Designing a minibinder against a putative cyanobacterial transposase

The target was a putative transposase from Cyanophyceae, possibly just one domain of the protein.

Target sequence: MAGVTKVKIEESAEELRELLKKQKTALGKERIQALYLLKIGQVRTIQDLAVVLGRGSATVQRWLKAYTELGIASLVSRKKQGCFIP

The site was mostly helical. It included the charged target residues K29, E30 and R55, nonpolar side chains such as Y36, L37, V51 and V52, and loop residues around Q42 and G54. The binder had 79 residues and three helices.

Starting binder: HLSMSEILEIIENLFEDLEASYSSPSLNLSGEERRRRLEEIRKMLRIISRLKEIHKRNPGISFEEISRIFMELKRENFQ

The two are predicted to dock like this:
């Protein structure tokens, strides 16, 4: 069942909204937006999330994998030294 | 639990922020990729505006029906 998400979003919807206000890059905003949309129940599958975001499913899957393995810090905007999570 | 009105406004605000962010060059995107992304963001804003109008005219519309209309509008705007 490709696209059915098993990702549990640990942060509250309010915490995610606060993080969005602090994002300094467009990609950072998109990554936190993906988590927020999953958290509030807007979309249930990775495919639907990708359609809403206008991204490829592989890109969204990479973001969610990074989140699952490394936590929210892997997705938030901060000073980057050439590091990029596509 | 967020209302339909709150959800649509939140999504609109997110894409407005993205539009502003992508209006400038990015270190990690080509100019063509940036322009393509900006076009998609602007299409999303048009769709969201349409969904807000539909919800305003039909306040009892379900989340599933709004989602179905969203998906249909996305298909039409990729023509």
């Amino acid at each position: 069942m490709a696209g059915v998400t098993k990702v549990k979003i640990e942060e509250s919807a309010e915490e995610l909204r606060e993080l969005l206000k602090k994002q300094k890059t467009a990609l950072g905003k998109e990554r936190i937006q993906a988590l927020y949309l999953l958290k509030i129940g807007q979309v249930r599958t990775i495919q639907d999330l990708a359609v809403v975001l206008g991204r490829g499913s592989a890109t969204v899957q990479r973001w969610l994998k990074a989140y699952t393995e490394l936590g929210i810090a892997s997705l938030v905007s901060r000073k980057k030294q050439g590091c990029f999570i596509p | 639990h967020l209302s339909m009105s709150e959800i649509l406004e939140i999504i609109e605000n997110l894409f407005e922020d993205l539009e502003a962010s992508y209006s400038s060059p990015s270190l990690n995107l080509s100019g063509e990729e940036r322009r393509r992304r900006l076009e998609e963001i602007r299409k999303m804003l048009r769709i969201i505006s349409r969904l807000k109008e539909i919800h305003k005219r039909n306040p009892g519309i379900s989340f599933e029906e709004i989602s179905r209309i969203f998906m249909e509008l996305k298909r039409e705007n990729f023509q």

All structures and outcomes here were computed, with each change judged by a model's assessment of the predicted interface rather than by experiment. Each design was compared with the baseline, the best design up to that point. Changes always refer to the binder, and residues are numbered along their own chains.

1. The first design combined I to L at position 7, in helix 1, with K to R at position 74, in helix 3. I7 had touched target Q42, while K74 lay against target V51 and hydrogen-bonded to its backbone. The pair was predicted to be advantageous and became the baseline. L7 still met Q42, and R74 stayed against V51 without the hydrogen bond. These contacts did not explain the gain, and neither change could be credited alone.

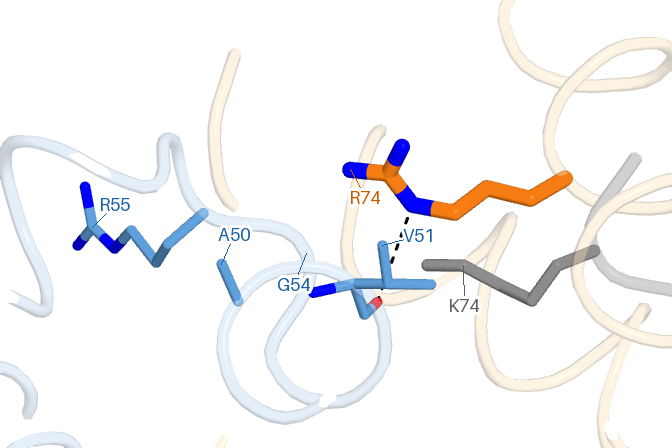
K to R at position 74 near target A50, V51, G54 and R55, with the old side chain gray, the new one orange and target residues blue. Only one of the repeated predictions is pictured each time, with dashes for its possible hydrogen bonds; a bond that most other predictions lack is treated as absent in the text.

2. Next came L to I at position 2, in the N-terminal loop, where leucine rested on target I40. The change was predicted to be tolerated, with little difference either way, and the baseline stood. I2 touched both I40 and target Q42, so a similar nonpolar side chain apparently served equally well.

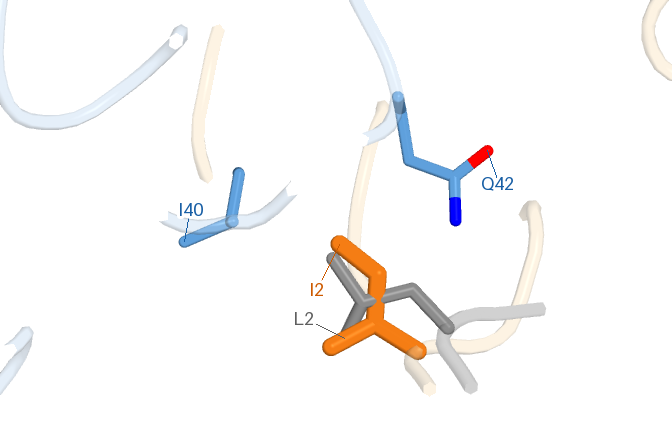
L to I at position 2, beside target I40 and Q42.

3. D to N at position 17, in helix 1, altered a residue that formed a salt bridge with target K29. This was predicted to be damaging and was not kept. N17 still touched the lysine and hydrogen-bonded to it. Asparagine has nearly the shape of aspartate but no charge, which suggested that the charge pairing itself was useful.

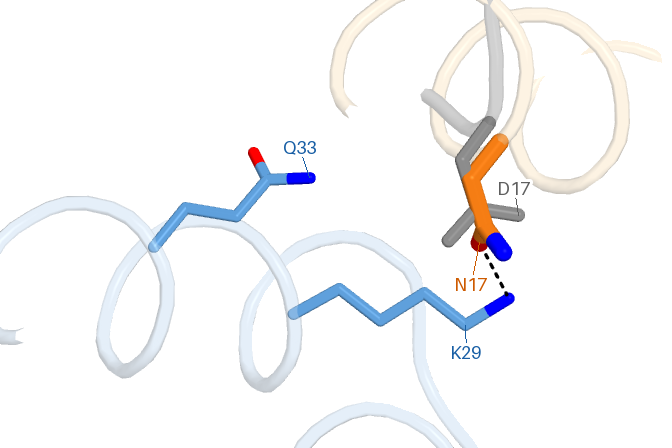
D to N at position 17, with target K29 and Q33.

4. R to E at position 37 reversed a charge in helix 2. R37 had formed a salt bridge with target E30, hydrogen-bonded to the backbone of target L53 and G54, and lain against target R55 despite their like charges. The prediction was severely damaging, and arginine stayed. The binder docked differently, with E37 paired to target K29. Glutamate probably could not occupy the old spot, since it would repel E30 and cannot donate hydrogen bonds to backbone carbonyls.

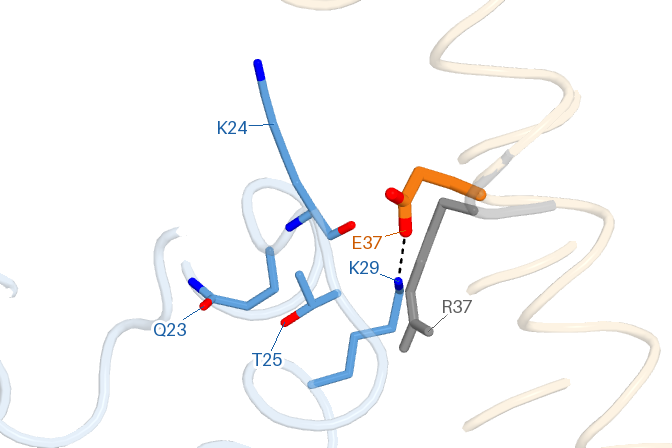
R to E at position 37 in superimposed designs, with target Q23, K24, T25 and K29.

5. Y to E at position 22, in helix 1, came with S to N at position 67, in helix 3. Y22 had leaned on target A26 and E30 and hydrogen-bonded to E30 and R55, whereas S67 had no consistent partner. Together they were predicted to be highly damaging and were discarded. The binder could no longer be placed with confidence. Trading a well-connected ring for a negative charge beside E30 was a plausible cause, although N67 may have contributed.

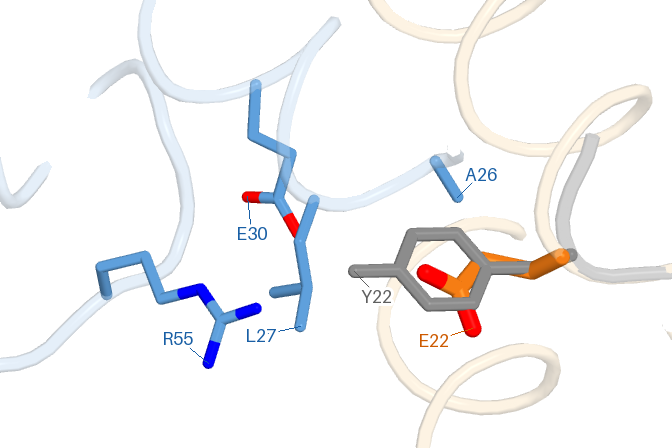
Y to E at position 22, overlaid on the baseline complex near target A26, L27, E30 and R55.

6. L to W at position 14 enlarged a helix 1 residue that touched target Q33 and L37 and made a backbone hydrogen bond with Q33. Tryptophan was predicted to be strongly advantageous, and it joined L7 and R74 in the baseline. W14 reached target L20, Q33, Y36 and L37, so its broad ring probably covered a largely nonpolar patch that leucine had only partly filled. Binder R74 also gained contact with target G54 and a hydrogen bond to the A50 backbone, while a few contacts elsewhere, including binder L2 with target I40, faded.

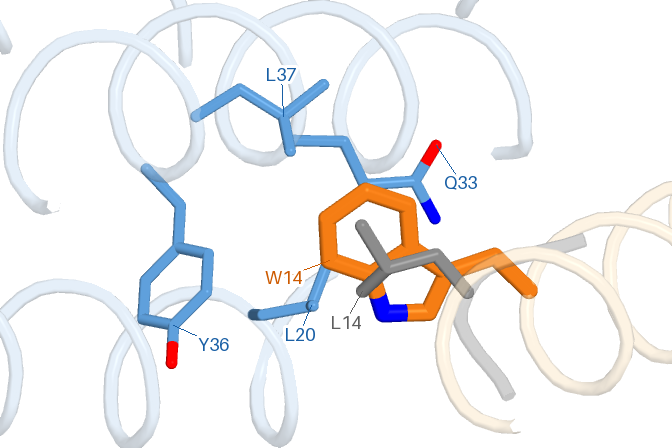
L to W at position 14, among target L20, Q33, Y36 and L37.

7. This design paired L to Q at position 2 with F to L at position 70, in helix 3. L2 now only grazed target I40 and Q42, while F70 covered target V51 and V52. The combination was rejected, having been predicted to be very damaging. Q2 had no regular partner, and L70 reached only V51. Binder W14 moved from target Y36 and L37 toward K29 and E30, and D17 lost its salt bridge. The smaller residue at 70 may have loosened the fit, but its effect was not isolated.

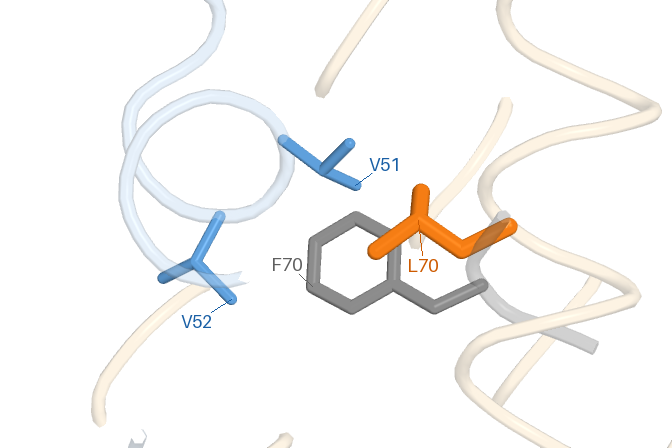
F to L at position 70, next to target V51 and V52.

8. D to H at position 17 was combined with Y to E at position 22. The original residues had supplied the salt bridge to target K29 and the tyrosine's contacts with target A26, E30 and R55. The pair was predicted to be severely damaging and was dropped, with no reliable docking arrangement found. Both designs carrying E22 had now behaved this way, which cast suspicion on it, though design 3 suggested that losing D17 also carried a cost.

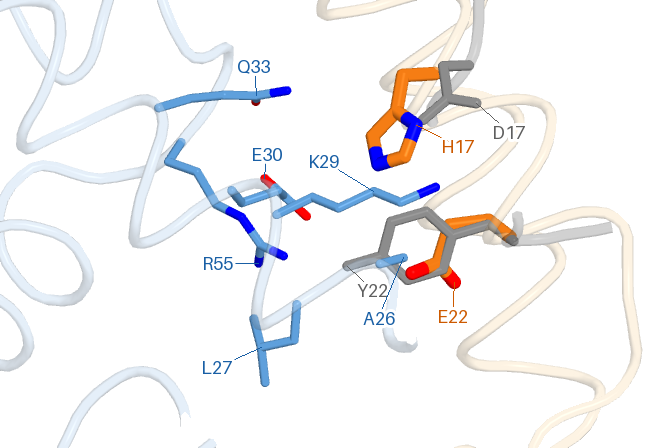
Y to E at position 22 and D to H at position 17, overlaid on the baseline complex near target A26, K29, E30 and R55.

9. S to A at position 21 removed a hydroxyl from helix 1, where serine touched target A26 and hydrogen-bonded to target K29. Small as it was, the change was predicted to be highly damaging, so serine remained. A21 just brushed A26, and the salt bridge from binder D17 to K29 also vanished. The hydroxyl may have held the flexible lysine where the aspartate could reach it.

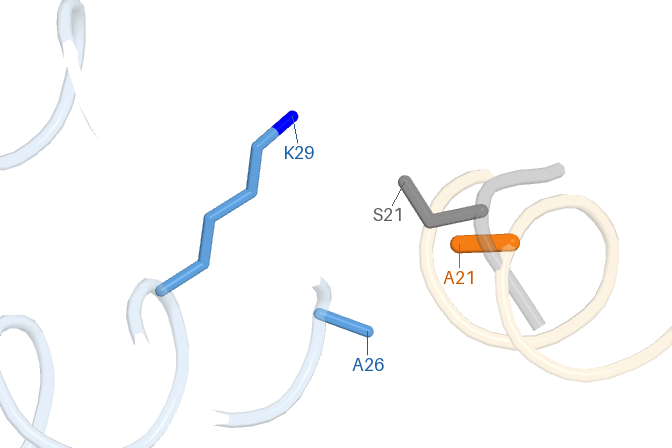
S to A at position 21, facing target A26 and K29.

10. S to D at position 26 affected the loop after helix 1, where serine had no lasting contact with the target. Aspartate was predicted to be tolerated but offered no clear gain and was not adopted. It made only glancing contact with target T25, probably too peripheral for the charge to matter.

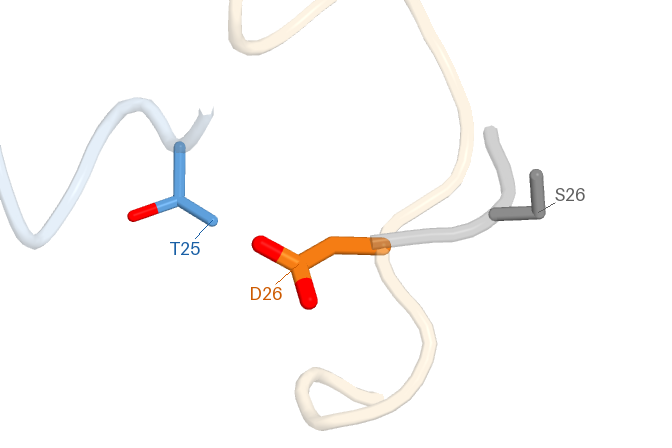
S to D at position 26, near target T25.

11. In the same loop, L to E at position 27 replaced another residue without a consistent target partner. Here the change was predicted to be very damaging, and it was set aside. E27 found no partner either, but binder L7, I11 and W14 lost contact with target Q42, V52 and L20, respectively. Direct contacts could not explain this; leucine may have supported the binder's own structure.

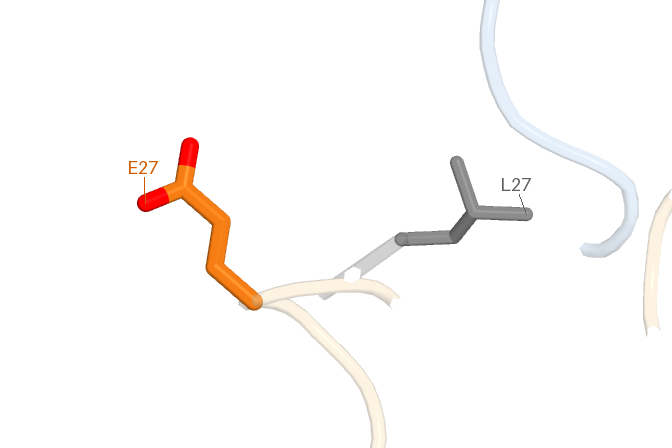
L to E at position 27, with the designs superimposed and no target residue close enough to draw.

12. F to S at position 63, in helix 3, removed a ring that only lightly touched target Q42. The prediction was strongly damaging, leaving the baseline unchanged. S63 did not engage the target, binder I11 left target V52, and W14 again moved from target Y36 and L37 toward K29 and E30. Such widespread effects suggested that F63 helped hold the binder's helices in position.

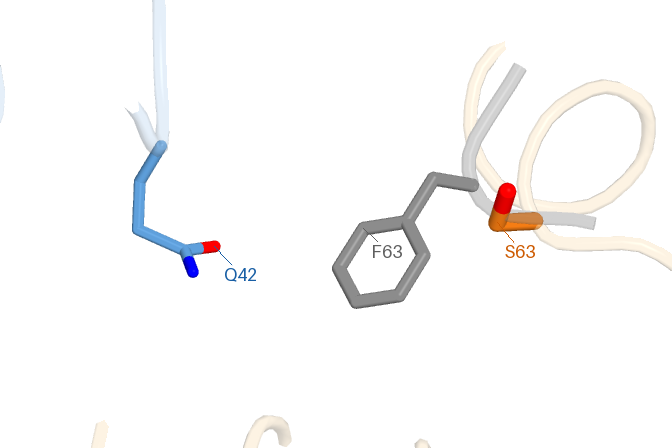
F to S at position 63, beside target Q42.

13. S to M at position 67 lengthened a helix 3 side chain that had no regular contact with the target. Predicted to be advantageous, it was carried into the baseline. M67 lay against target D48, V51 and V52, so the long, nonpolar methionine probably spanned a gap that serine could not. Meanwhile, binder L2 gained a backbone hydrogen bond to target Q42, and L7 lost touch with that residue.

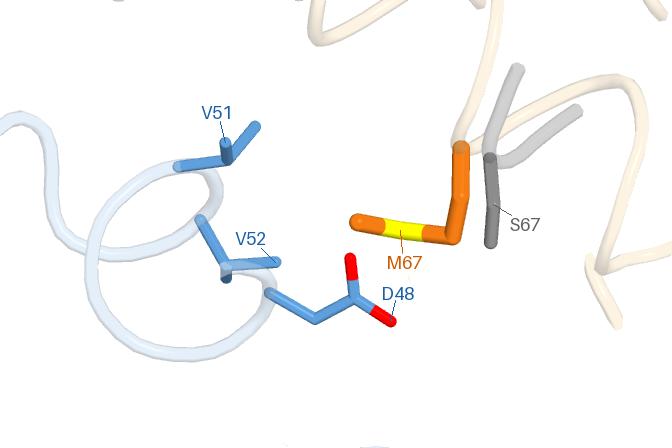
S to M at position 67, with target D48, V51 and V52.

14. R to Q at position 37 put a neutral polar residue in place of the arginine linking target E30, L53, G54 and R55. Glutamine was predicted to be severely damaging and was not retained. It only skimmed R55, the binder shifted, and its W14 left target Y36 and L37. Being shorter and uncharged, glutamine apparently could not reproduce the arginine's network.

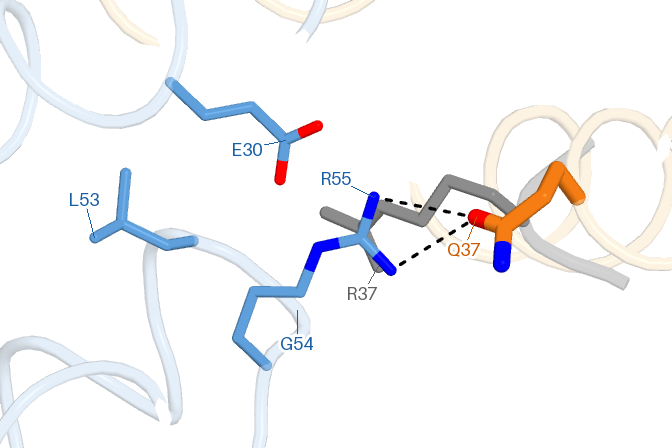
R to Q at position 37, near target E30, L53, G54 and R55.

15. F to L at position 63 came with R to K at position 74. In this baseline, F63 rested on target Q42, while R74 touched target V51 and G54 and hydrogen-bonded to the backbone of A50, V51 and R55. The two were predicted to be highly damaging together, and neither was kept. L63 lost Q42, K74 lost V51 while keeping its other partners, and binder W14 parted from target Y36. Lysine offers fewer hydrogen-bond donors than arginine, but design 12 made the missing ring an equally credible cause.

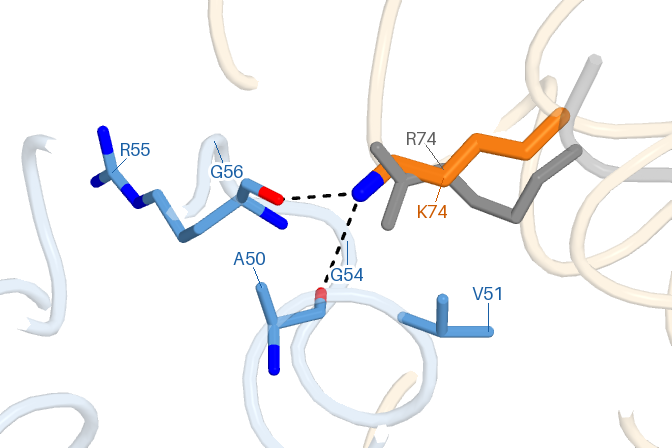
R to K at position 74, with target A50, V51, G54 and R55.

16. M to E at position 44 changed a helix 2 residue that lay against target G54. This was predicted to be very damaging, so methionine stayed. E44 still touched G54, but binder W14 slid off target Y36 and L37. A carboxylate was probably a poor fit against the backbone there, where it could be partly shielded from water without a compensating charge.

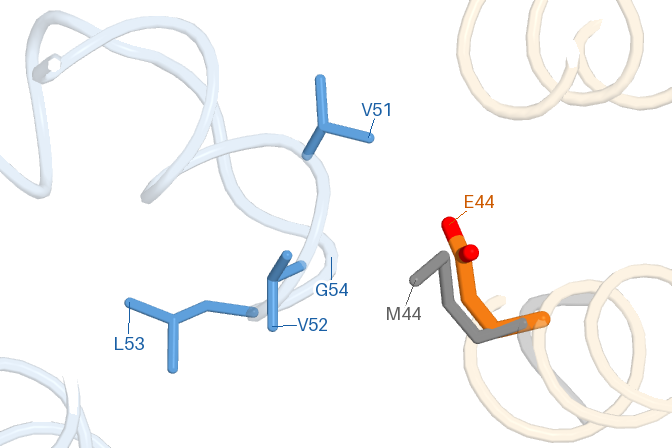
M to E at position 44, alongside target V51, V52, L53 and G54.

17. L to M at position 2 altered the residue whose backbone now hydrogen-bonded to target Q42. Methionine was predicted to be tolerated, essentially level with the baseline, which stood. M2 touched target I40 instead, and binder L7 regained Q42. As in design 2, this end seemed to accept alternative nonpolar residues.

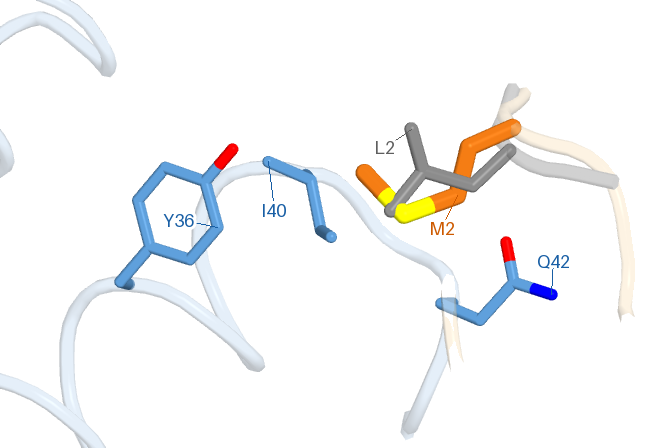
L to M at position 2, near target Y36, I40 and Q42.

18. R to L at position 37 made nonpolar the residue that paired with target E30 and bonded to the backbone of L53 and G54. Leucine was predicted to be strongly damaging and was discarded. It made no lasting target contact, and binder W14 lost target Y36 and L37. Acidic, neutral polar and nonpolar replacements had all fared poorly, pointing to a need for arginine's reach, charge and hydrogen-bond donors.

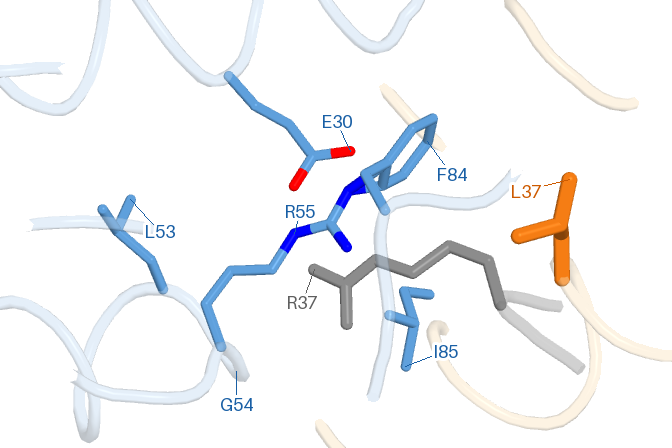
R to L at position 37, with target E30, L53, G54 and R55.

19. F to V at position 63 was paired with F to Y at position 78, both in helix 3. F63 had contacted target Q42, and F78 had just grazed target G54. The prediction for the pair was severely damaging, and the baseline held. Neither new residue engaged the target consistently, and binder I11 and W14 lost target V52 and Y36. Y78 was never tested alone, but the result matched the other designs that shrank position 63.

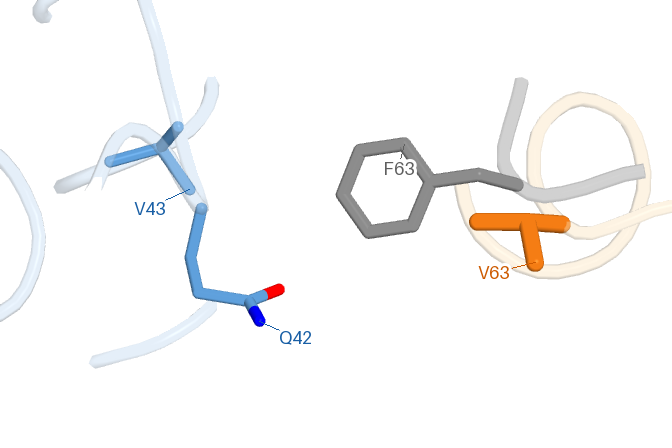
F to V at position 63, beside target Q42 and V43.

The best design overall was design 13, carrying L7, W14, M67 and R74. Its interface was confidently modelled and predicted to be far better than the starting one.

Final binder: HLSMSELLEIIENWFEDLEASYSSPSLNLSGEERRRRLEEIRKMLRIISRLKEIHKRNPGISFEEIMRIFMELRRENFQ

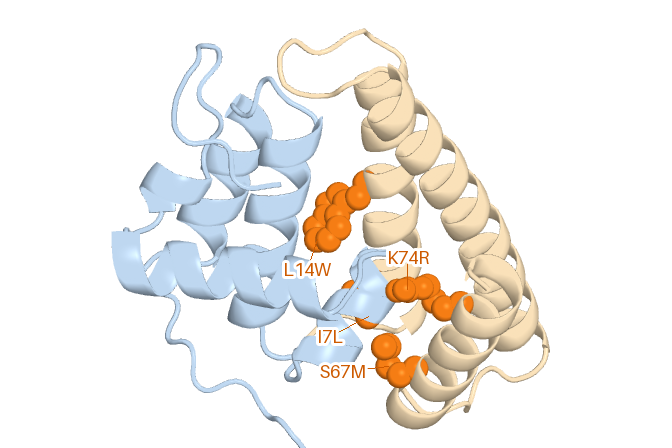
The final complex, with the target pale blue, the binder pale orange and side chains that differ from the start as orange spheres.

For this target, the predictions favor a binder with two nonpolar contacts flanking a polar network. One is a large aromatic at position 14, against target Q33, Y36 and L37; many damaging designs dislodged this tryptophan. The other is a long nonpolar residue at 67, joining F70 and M71 around target V51 and V52.

In the polar network, the predictions favor an acid at binder position 17 and a hydroxyl at 21 for target K29, and arginine at 37 for target E30 and the L53 and G54 backbone. Y22, facing target E30 and R55, and R74, along the backbone from target A50 to R55, also look worth keeping, although neither was changed alone.

Binder position 2 appears to accept similar nonpolar residues, and position 26 an aspartate. The predictions argue against replacing R37, shrinking F63, or putting glutamate at 27, 44 or probably 22, even where the existing residue makes little direct contact with the target.